# Side-chain requirements of a nanobody against a cupin domain

The target, a cupin type-2 domain-containing protein from Hyphomicrobiales, posed a problem of mixed chemistry. Its site set nonpolar side chains among acidic and basic ones, across both strands and loops, so a binder had to bury hydrophobic surface without stranding polar groups. All structures and mutational effects described here were computed rather than measured.

Target sequence: MKYFHRFDQMEQFAFGPKVTSSFGAKVPGQRMILGLAKKAPGTGSKMHKHNAEQFNYMLQGTATAIVGDEEMIIKAGDVVYMPPDVPHSITAIGDEEVIFLTVKDTFEEFRVDLVGE

Starting nanobody: QVQLQESGGGLVQPGGSLRLSCAASGSVFSKTTAGWYRQVPGKERELVATILRKGDTYFADSARGRFTISRGNAKNTVYLQMNNLKPEDTAVYYCWSLNLSLINPNTWGQGTQVTVSS

Here is the predicted structure of the unmutated complex.
């Protein structure tokens, strides 16, 4: 069991290249997964939902976030909460990379579905 | 598939105003997040303004207080009203709309030139 990690020294990978532009590293725990993710400017995710509860803490850049039927501009310092199975999409709209810390639970085996297409 | 066409650019003196229009064809533009970018040759595109699906707006610092963004009633059109124009506003202005079925590319128009010169 590895207790100590540095995101910038970890393998970087696409989190779900058929669904999202998010790229970065993840530390899997027993009950939750912590990731540091980036989105290139002008990229984002398809509208989707998943069974994991998710929080994103925004660190850099400007994005539009859709969660359920709500939409907000989000910037560094903002938190996005995505309950299980609520449709959502996040798109980088500024000229910087969007960087965020993300947490998902591991309560159930992960399942993701595209929405609205 | 949505196709976007920008218009309303032109030559204007410093302090002047222009209204850019973006007309869409295809799907419902009025229910899609949309906005404007601009690009000076040799530089990357810069966000100018965004209008969210429910009408909330966002502006880059360079545009805030001088520009407004709105949707046309009953039309598939988004407008950028630009007031108190400055030479640094000179650029090609591109209309943009969010495509939630794609990861990378947003739908873009062909652009309209705005030139602010004495």
């Amino acid at each position: 069991m590895k207790y100590f990690h540095r995101f910038d020294q970890m393998e970087q990978f696409a989190f779900g290249p058929k669904v999202t532009s998010s790229f970065g590293a993840k530390v899997p725990g027993q009950r939750m997964i912590l990731g540091l993710a980036k989105k290139a400017p002008g990229t984002g995710s398809k509208m989707h939902k998943h069974n994991a509860e998710q929080f994103n803490y925004m660190l850099q850049g400007t994005a539009t976030a859709i969660v359920g039927d709500e939409e907000m501009i989000i910037k560094a310092g903002d938190v996005v909460y995505m309950p299980p199975d609520v449709p959502h999409s996040i798109t980088a709209i500024g000229d910087e990379e969007v960087i965020f810390l993300t947490v998902k639970d591991t309560f159930e085996e992960f399942r993701v579905d595209l929405v609205g297409e | 598939q949505v196709q976007l066409q920008e218009s309303g650019g032109g030559l204007v003196q410093p302090g002047g105003s222009l209204r850019l229009s973006c007309a869409a064809s295809g799907s419902v533009f009025s229910k899609t997040t949309a906005g404007w970018y601009r690009q000076v040759p040799g530089k990357e595109r810069e966000l100018v303004a965004t209008i969210l699906r429910k009408g909330d707006t966002y502006f880059a610092d360079s545009a805030r207080g001088r520009f407004t963004i709105s949707r046309g009633n009953a039309k598939n059109t988004v407008y950028l009203q630009m007031n108190n124009l400055k030479p640094e506003d000179t650029a090609v202005y591109y209309c943009w709309s969010l495509n939630l079925s794609l990861i990378n590319p947003n739908t873009w128009g062909q652009g309209t030139q705005v030139t602010v010169s004495s």

Numbering is sequential along each chain, and residues belong to the binder unless assigned to the target.

## Arginine 53 to histidine, tyrosine 58 to isoleucine, leucine 98 to threonine

In CDR2, Arg53 formed a salt bridge and backbone hydrogen bond with target Glu71 and touched target Ile66, while Tyr58 lay against target Thr62, Ile73 and Lys75. Leu98, in CDR3, contacted target Thr91. For these mutations, predicted binding was far lower. No reliable complex emerged, and no single change could be blamed.

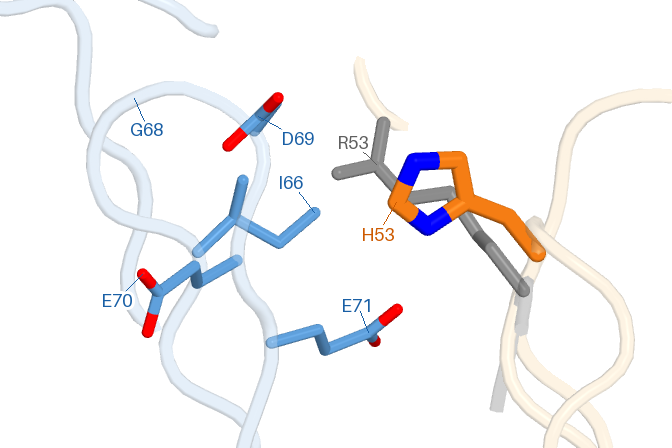
Arginine 53 to histidine near target Ile66 and Glu71, with the old side chain gray, the new orange and target residues blue. In every panel, a dashed line is a polar contact in that particular model; the text goes by what most predictions agree on, which may be fewer bonds.

## Threonine 33 to alanine, arginine 53 to histidine, leucine 100 to serine

Thr33, in CDR1, hydrogen-bonded to target Glu71, the partner of Arg53. Leu100, in CDR3, paired backbones with target Met47 and touched both it and target Ile66. The mutant complex was likely far looser than the running best. Its arrangement was uncertain, and polar and hydrophobic losses could both have contributed.

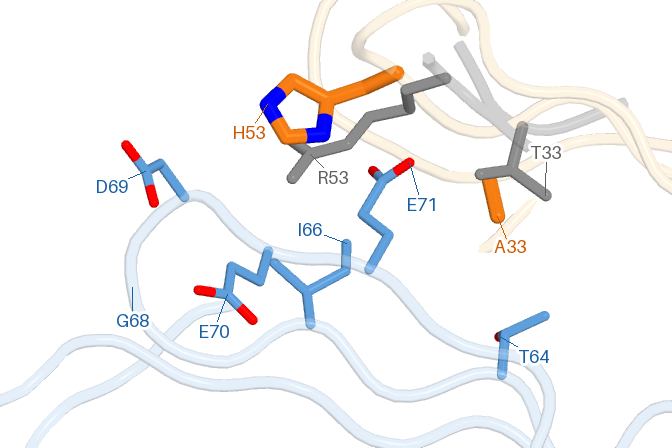
Arginine 53 to histidine and threonine 33 to alanine near target Thr64, Ile66 and Glu71.

## Alanine 34 to serine

Ala34, in CDR1, had no persistent target contact. This mutant was predicted to bind much like the running best and was not kept. Serine likewise stayed clear of the target, although framework Tyr37 gained contact with target Ile93.

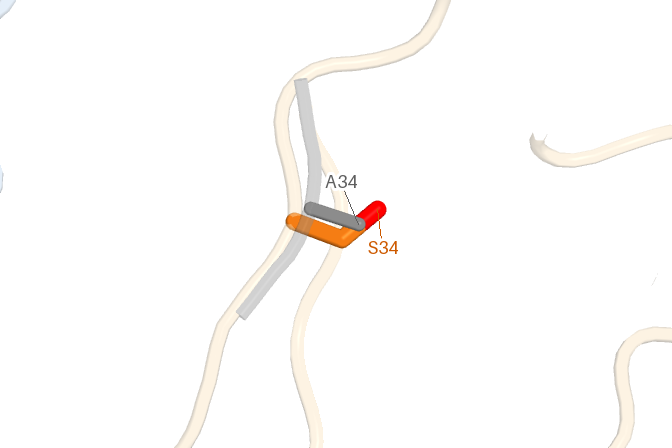
Alanine 34 to serine, with no target residue close enough to draw.

## Threonine 50 to serine

Thr50, in CDR2, rested against target Ile93. The mutation sharply decreased predicted affinity, leaving no dependable binding mode. Serine lacks threonine's methyl group, which suggested that nonpolar contact mattered here.

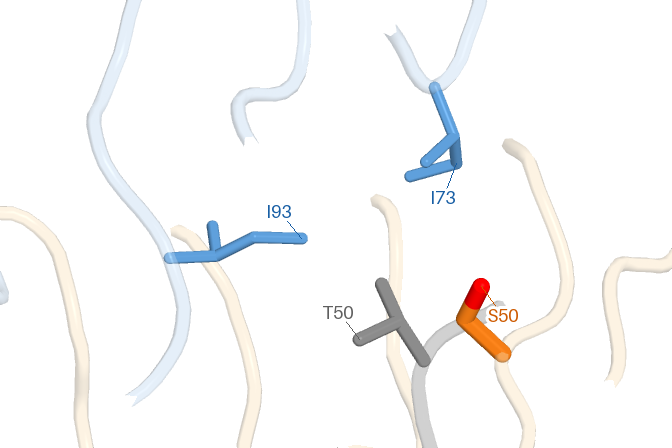
Threonine 50 to serine beside target Ile73 and Ile93.

## Arginine 53 to glutamate

The binder was altered at the arginine that paired with target Glu71. Its modelled grip was greatly loosened, and its placement became uncertain. Charge reversal probably replaced attraction with repulsion along this acidic stretch.

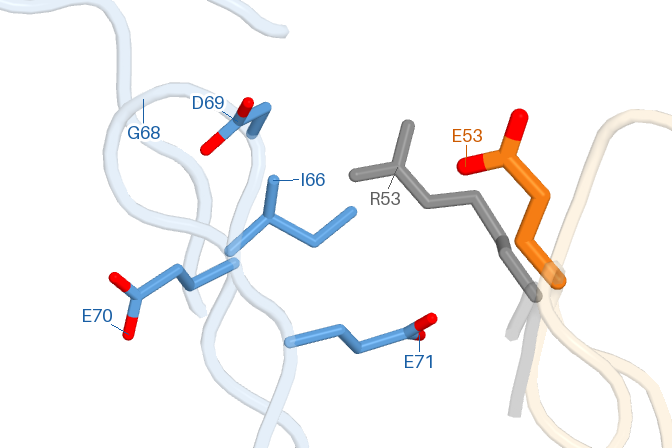
Arginine 53 to glutamate near target Asp69, Glu70 and Glu71.

## Leucine 52 to lysine

Leu52, in CDR2, lay across target Glu71, Met72 and Ile73. For lysine, predicted binding was far lower, with no settled complex. Despite the nearby glutamate, the position seemed to need a compact hydrophobic group.

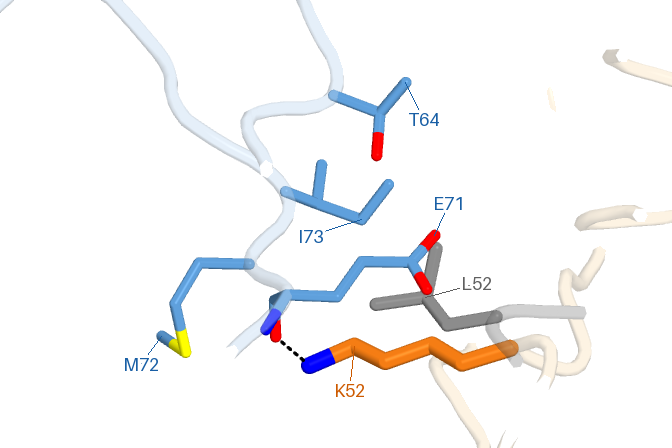
Leucine 52 to lysine beside target Glu71, Met72 and Ile73.

## Leucine 100 to methionine, serine 101 to asparagine, isoleucine 103 to threonine

Within CDR3, Leu100 contacted target Met47 and Ile66, and Ser101 grazed target Lys46 and Glu117. Ile103 nestled against target Lys18 through Ser21 and Lys46, pairing backbones with target Gly44. The complex was likely much looser and could not be modelled reliably. Poorer hydrophobic packing was a plausible but unisolated cause.

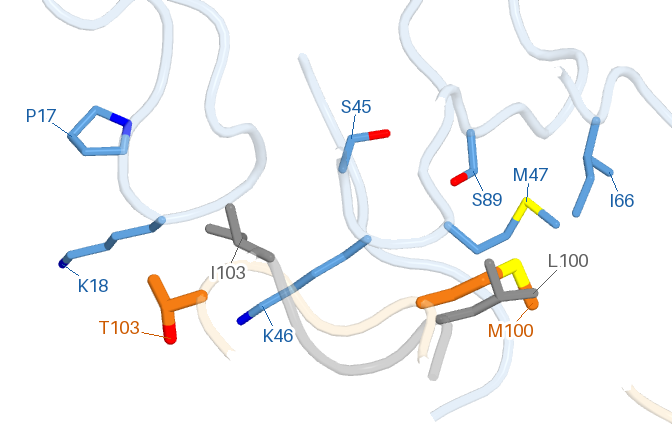
Isoleucine 103 to threonine and leucine 100 to methionine, overlaid on the earlier pose near target Lys18, Lys46 and Met47.

## Threonine 50 to proline

This mutation replaced the threonine adjoining target Ile93. The mutant was predicted to bind more tightly and became the running best. Proline kept that contact, while Thr33 reached target Thr64 and Tyr37 hydrogen-bonded to the backbone of target Gly94. Arg53 lost target Ile66, and Lys54 lost its bond to the backbone of target Asp69. Given the serine result, a nonpolar ring probably suited this spot, and it may also have stiffened the backbone.

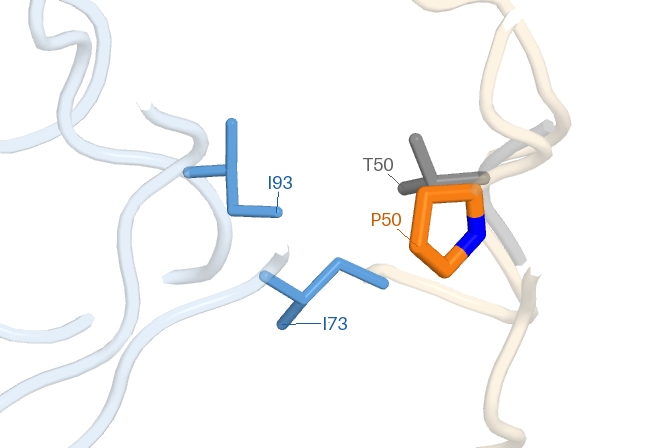
Threonine 50 to proline beside target Ile73 and Ile93.

## Isoleucine 103 to aspartate

Ile103 sat between the target's Lys18–Ser21 segment and Lys46. The change greatly decreased predicted affinity, and no trustworthy arrangement remained. Burying a carboxylate probably cost more than the nearby lysines could repay.

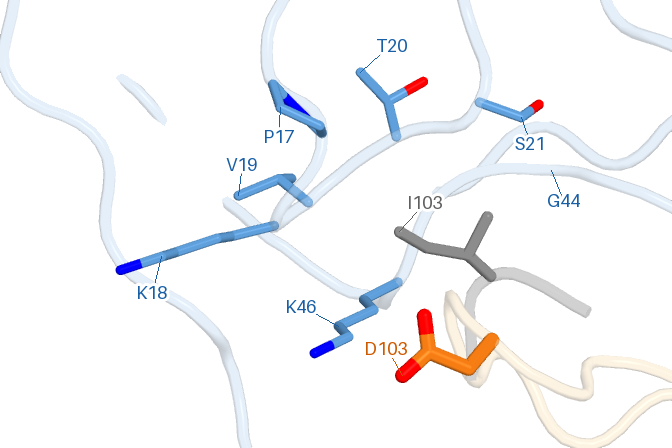
Isoleucine 103 to aspartate, overlaid on the earlier pose near target Val19, Thr20 and Lys46.

## Asparagine 106 to aspartate

Asn106, in CDR3, now only brushed target Gly42. With aspartate, the modelled grip was severely loosened and the pose uncertain. So slight a contact did not explain this, though a charge beside a backbone carbonyl may have been unfavorable.

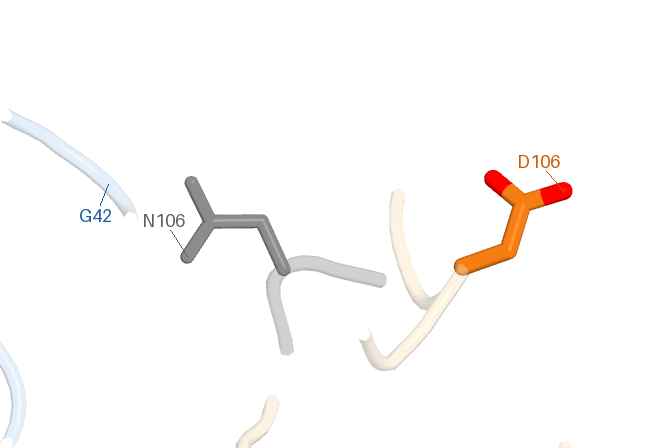
Asparagine 106 to aspartate, overlaid on the earlier pose near target Gly42.

## Leucine 52 to arginine, arginine 53 to asparagine, serine 101 to asparagine

Leu52 covered target Glu71 through Ile73, Arg53 bonded to target Glu71, and Ser101 skimmed target Lys46 and Glu117. For this combination, predicted binding was far lower, without a credible complex. Moving the positive charge one position along apparently did not compensate, although the mutations' effects were inseparable.

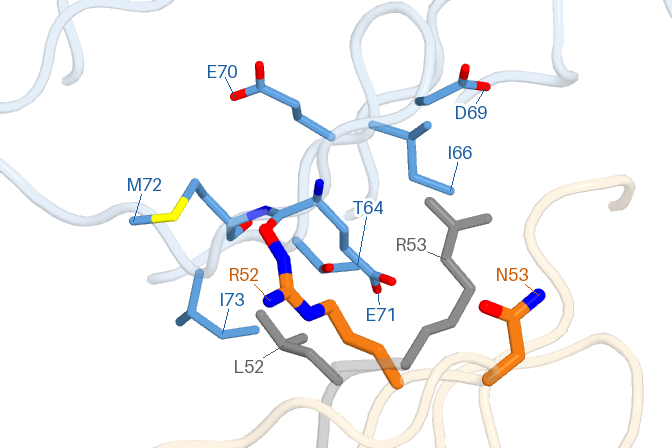
Leucine 52 to arginine and arginine 53 to asparagine near target Glu71, Met72 and Ile73.

## Arginine 53 to histidine

Arg53 held target Glu71 through a salt bridge and a backbone hydrogen bond. With histidine alone, the complex was likely looser than the running best. The backbone bond survived, and Asn106 regained one to target Gly42, but the salt bridge disappeared. Shorter and mostly neutral, histidine presumably could not replace the ion pair.

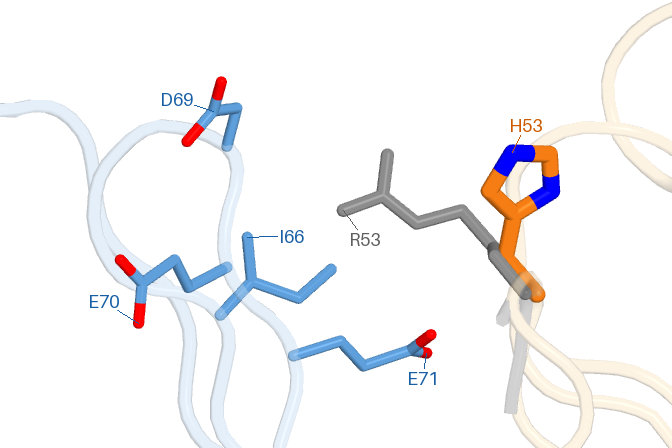
Arginine 53 to histidine near target Ile66 and Glu71.

## Leucine 52 to phenylalanine

The mutation replaced the leucine lying along target Glu71, Met72 and Ile73. The mutant was predicted to bind far more loosely, with no clear orientation. Hydrophobicity alone seemed insufficient, perhaps because the rigid ring fitted poorly.

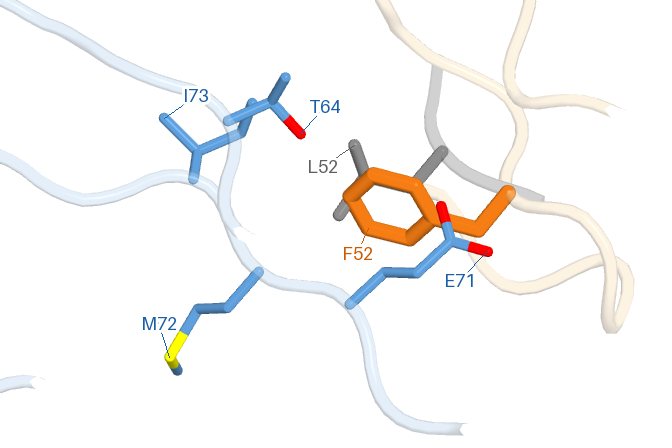
Leucine 52 to phenylalanine beside target Glu71, Met72 and Ile73.

## Asparagine 106 to phenylalanine

Asn106 made only glancing contact with target Gly42. The change increased predicted affinity and was carried forward. Phenylalanine settled against target Gly42 and Ile93. Tyr37 gained a hydrogen bond to the backbone of target Ile93 and Pro50 reached target Ile73, while Thr33 lost target Thr64 and Trp96 lost target Ile93. This nonpolar neighborhood probably explained why a ring fared better than aspartate.

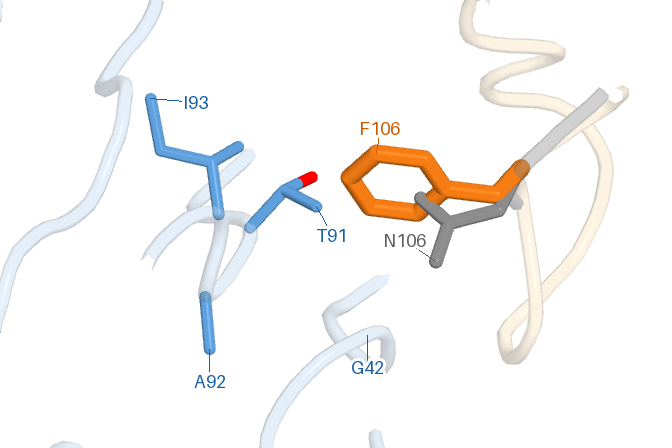
Asparagine 106 to phenylalanine near target Gly42 and Ile93.

## Leucine 52 to asparagine, arginine 53 to leucine, isoleucine 103 to serine

Leu52 and Arg53 engaged the target strand around Glu71, while Ile103 lay against the target loops bearing Val19 and Lys46. The modelled grip was greatly loosened, and no convincing complex formed. Each position had already proved sensitive alone, so any might have contributed.

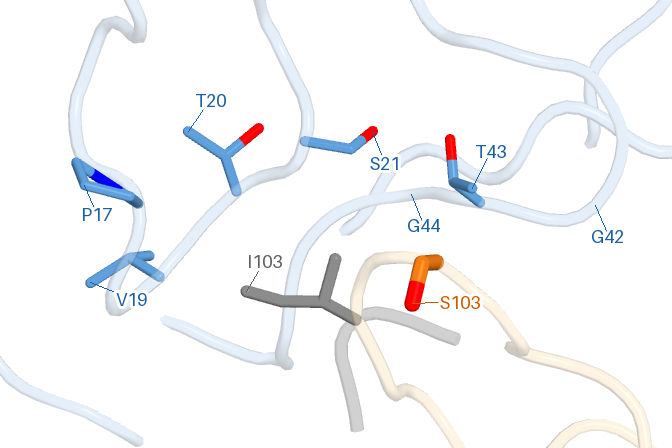
Isoleucine 103 to serine, overlaid on the earlier pose near target Val19, Thr20 and Gly44.

## Leucine 102 to serine

Leu102, in CDR3, lightly touched target Ser45 and Lys46. For serine, predicted binding was about steady, and the running best was retained. The same marginal contacts persisted, suggesting that this side chain contributed little.

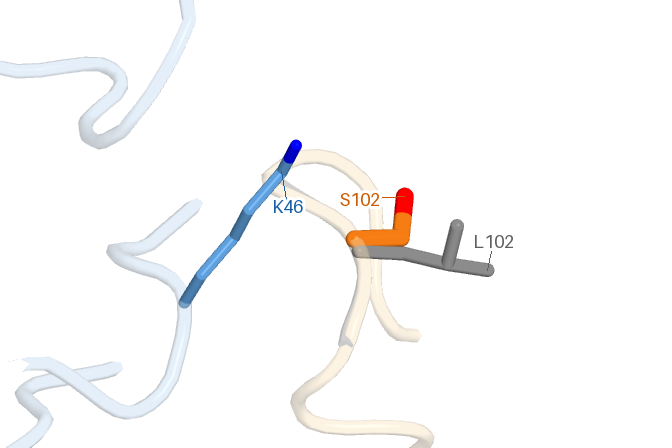
Leucine 102 to serine near target Lys46.

## Phenylalanine 29 to serine, tyrosine 58 to aspartate, leucine 102 to serine

Phe29, in CDR1, had no lasting target contact, Tyr58 now leaned on target Ile73, and Leu102 grazed target Ser45 and Lys46. The complex was likely tighter, and this mutant became the running best. Asp58 formed a salt bridge with target Lys75, while neither serine added a contact. That ion pair was a plausible cause, but Asp58 was never tested alone.

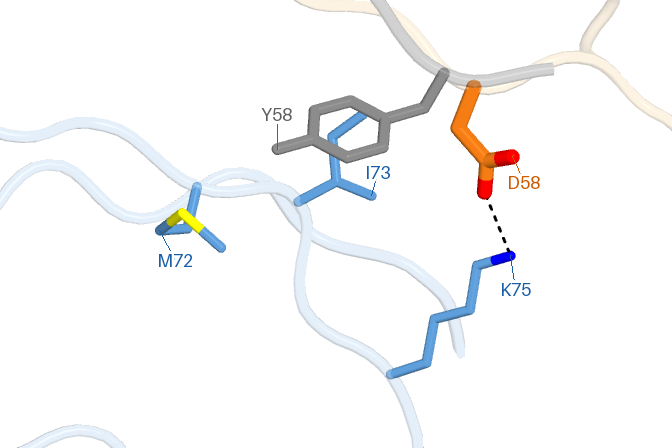
Tyrosine 58 to aspartate near target Ile73 and Lys75.

## What the predictions favored

The best design overall carried Ser29, Pro50, Asp58, Ser102 and Phe106. It was predicted to bind far better than the starting nanobody, with a confidently modelled interface.

Final sequence: QVQLQESGGGLVQPGGSLRLSCAASGSVSSKTTAGWYRQVPGKERELVAPILRKGDTDFADSARGRFTISRGNAKNTVYLQMNNLKPEDTAVYYCWSLNLSSINPFTWGQGTQVTVSS

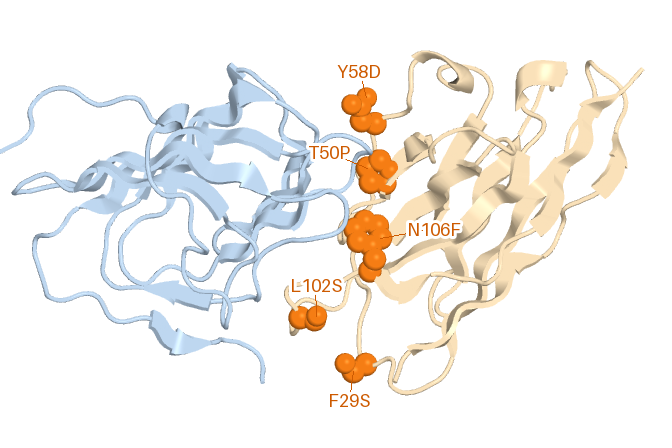
The final complex, with the target pale blue, the binder pale orange and side chains differing from the start as orange spheres.

The predictions favored nonpolar cover for target Ile93, supplied by Pro50 and Phe106 alongside Tyr37, Leu47 and Trp96. Along the target's Glu71–Ile73 strand, they favored leucine at 52 and arginine at 53, with Thr33 also bonding to target Glu71. Aspartate at 58 complemented target Lys75, though its individual benefit remained unproven. In CDR3, Ile103 supplied hydrophobic packing, and both it and Leu100 paired backbones with the target's Gly44–Met47 loop.

Positions 34 and 102 tolerated serine. The predictions argued against serine at 50, lysine or phenylalanine at 52, loss or reversal of the positive charge at 53, and aspartate at 103 or 106.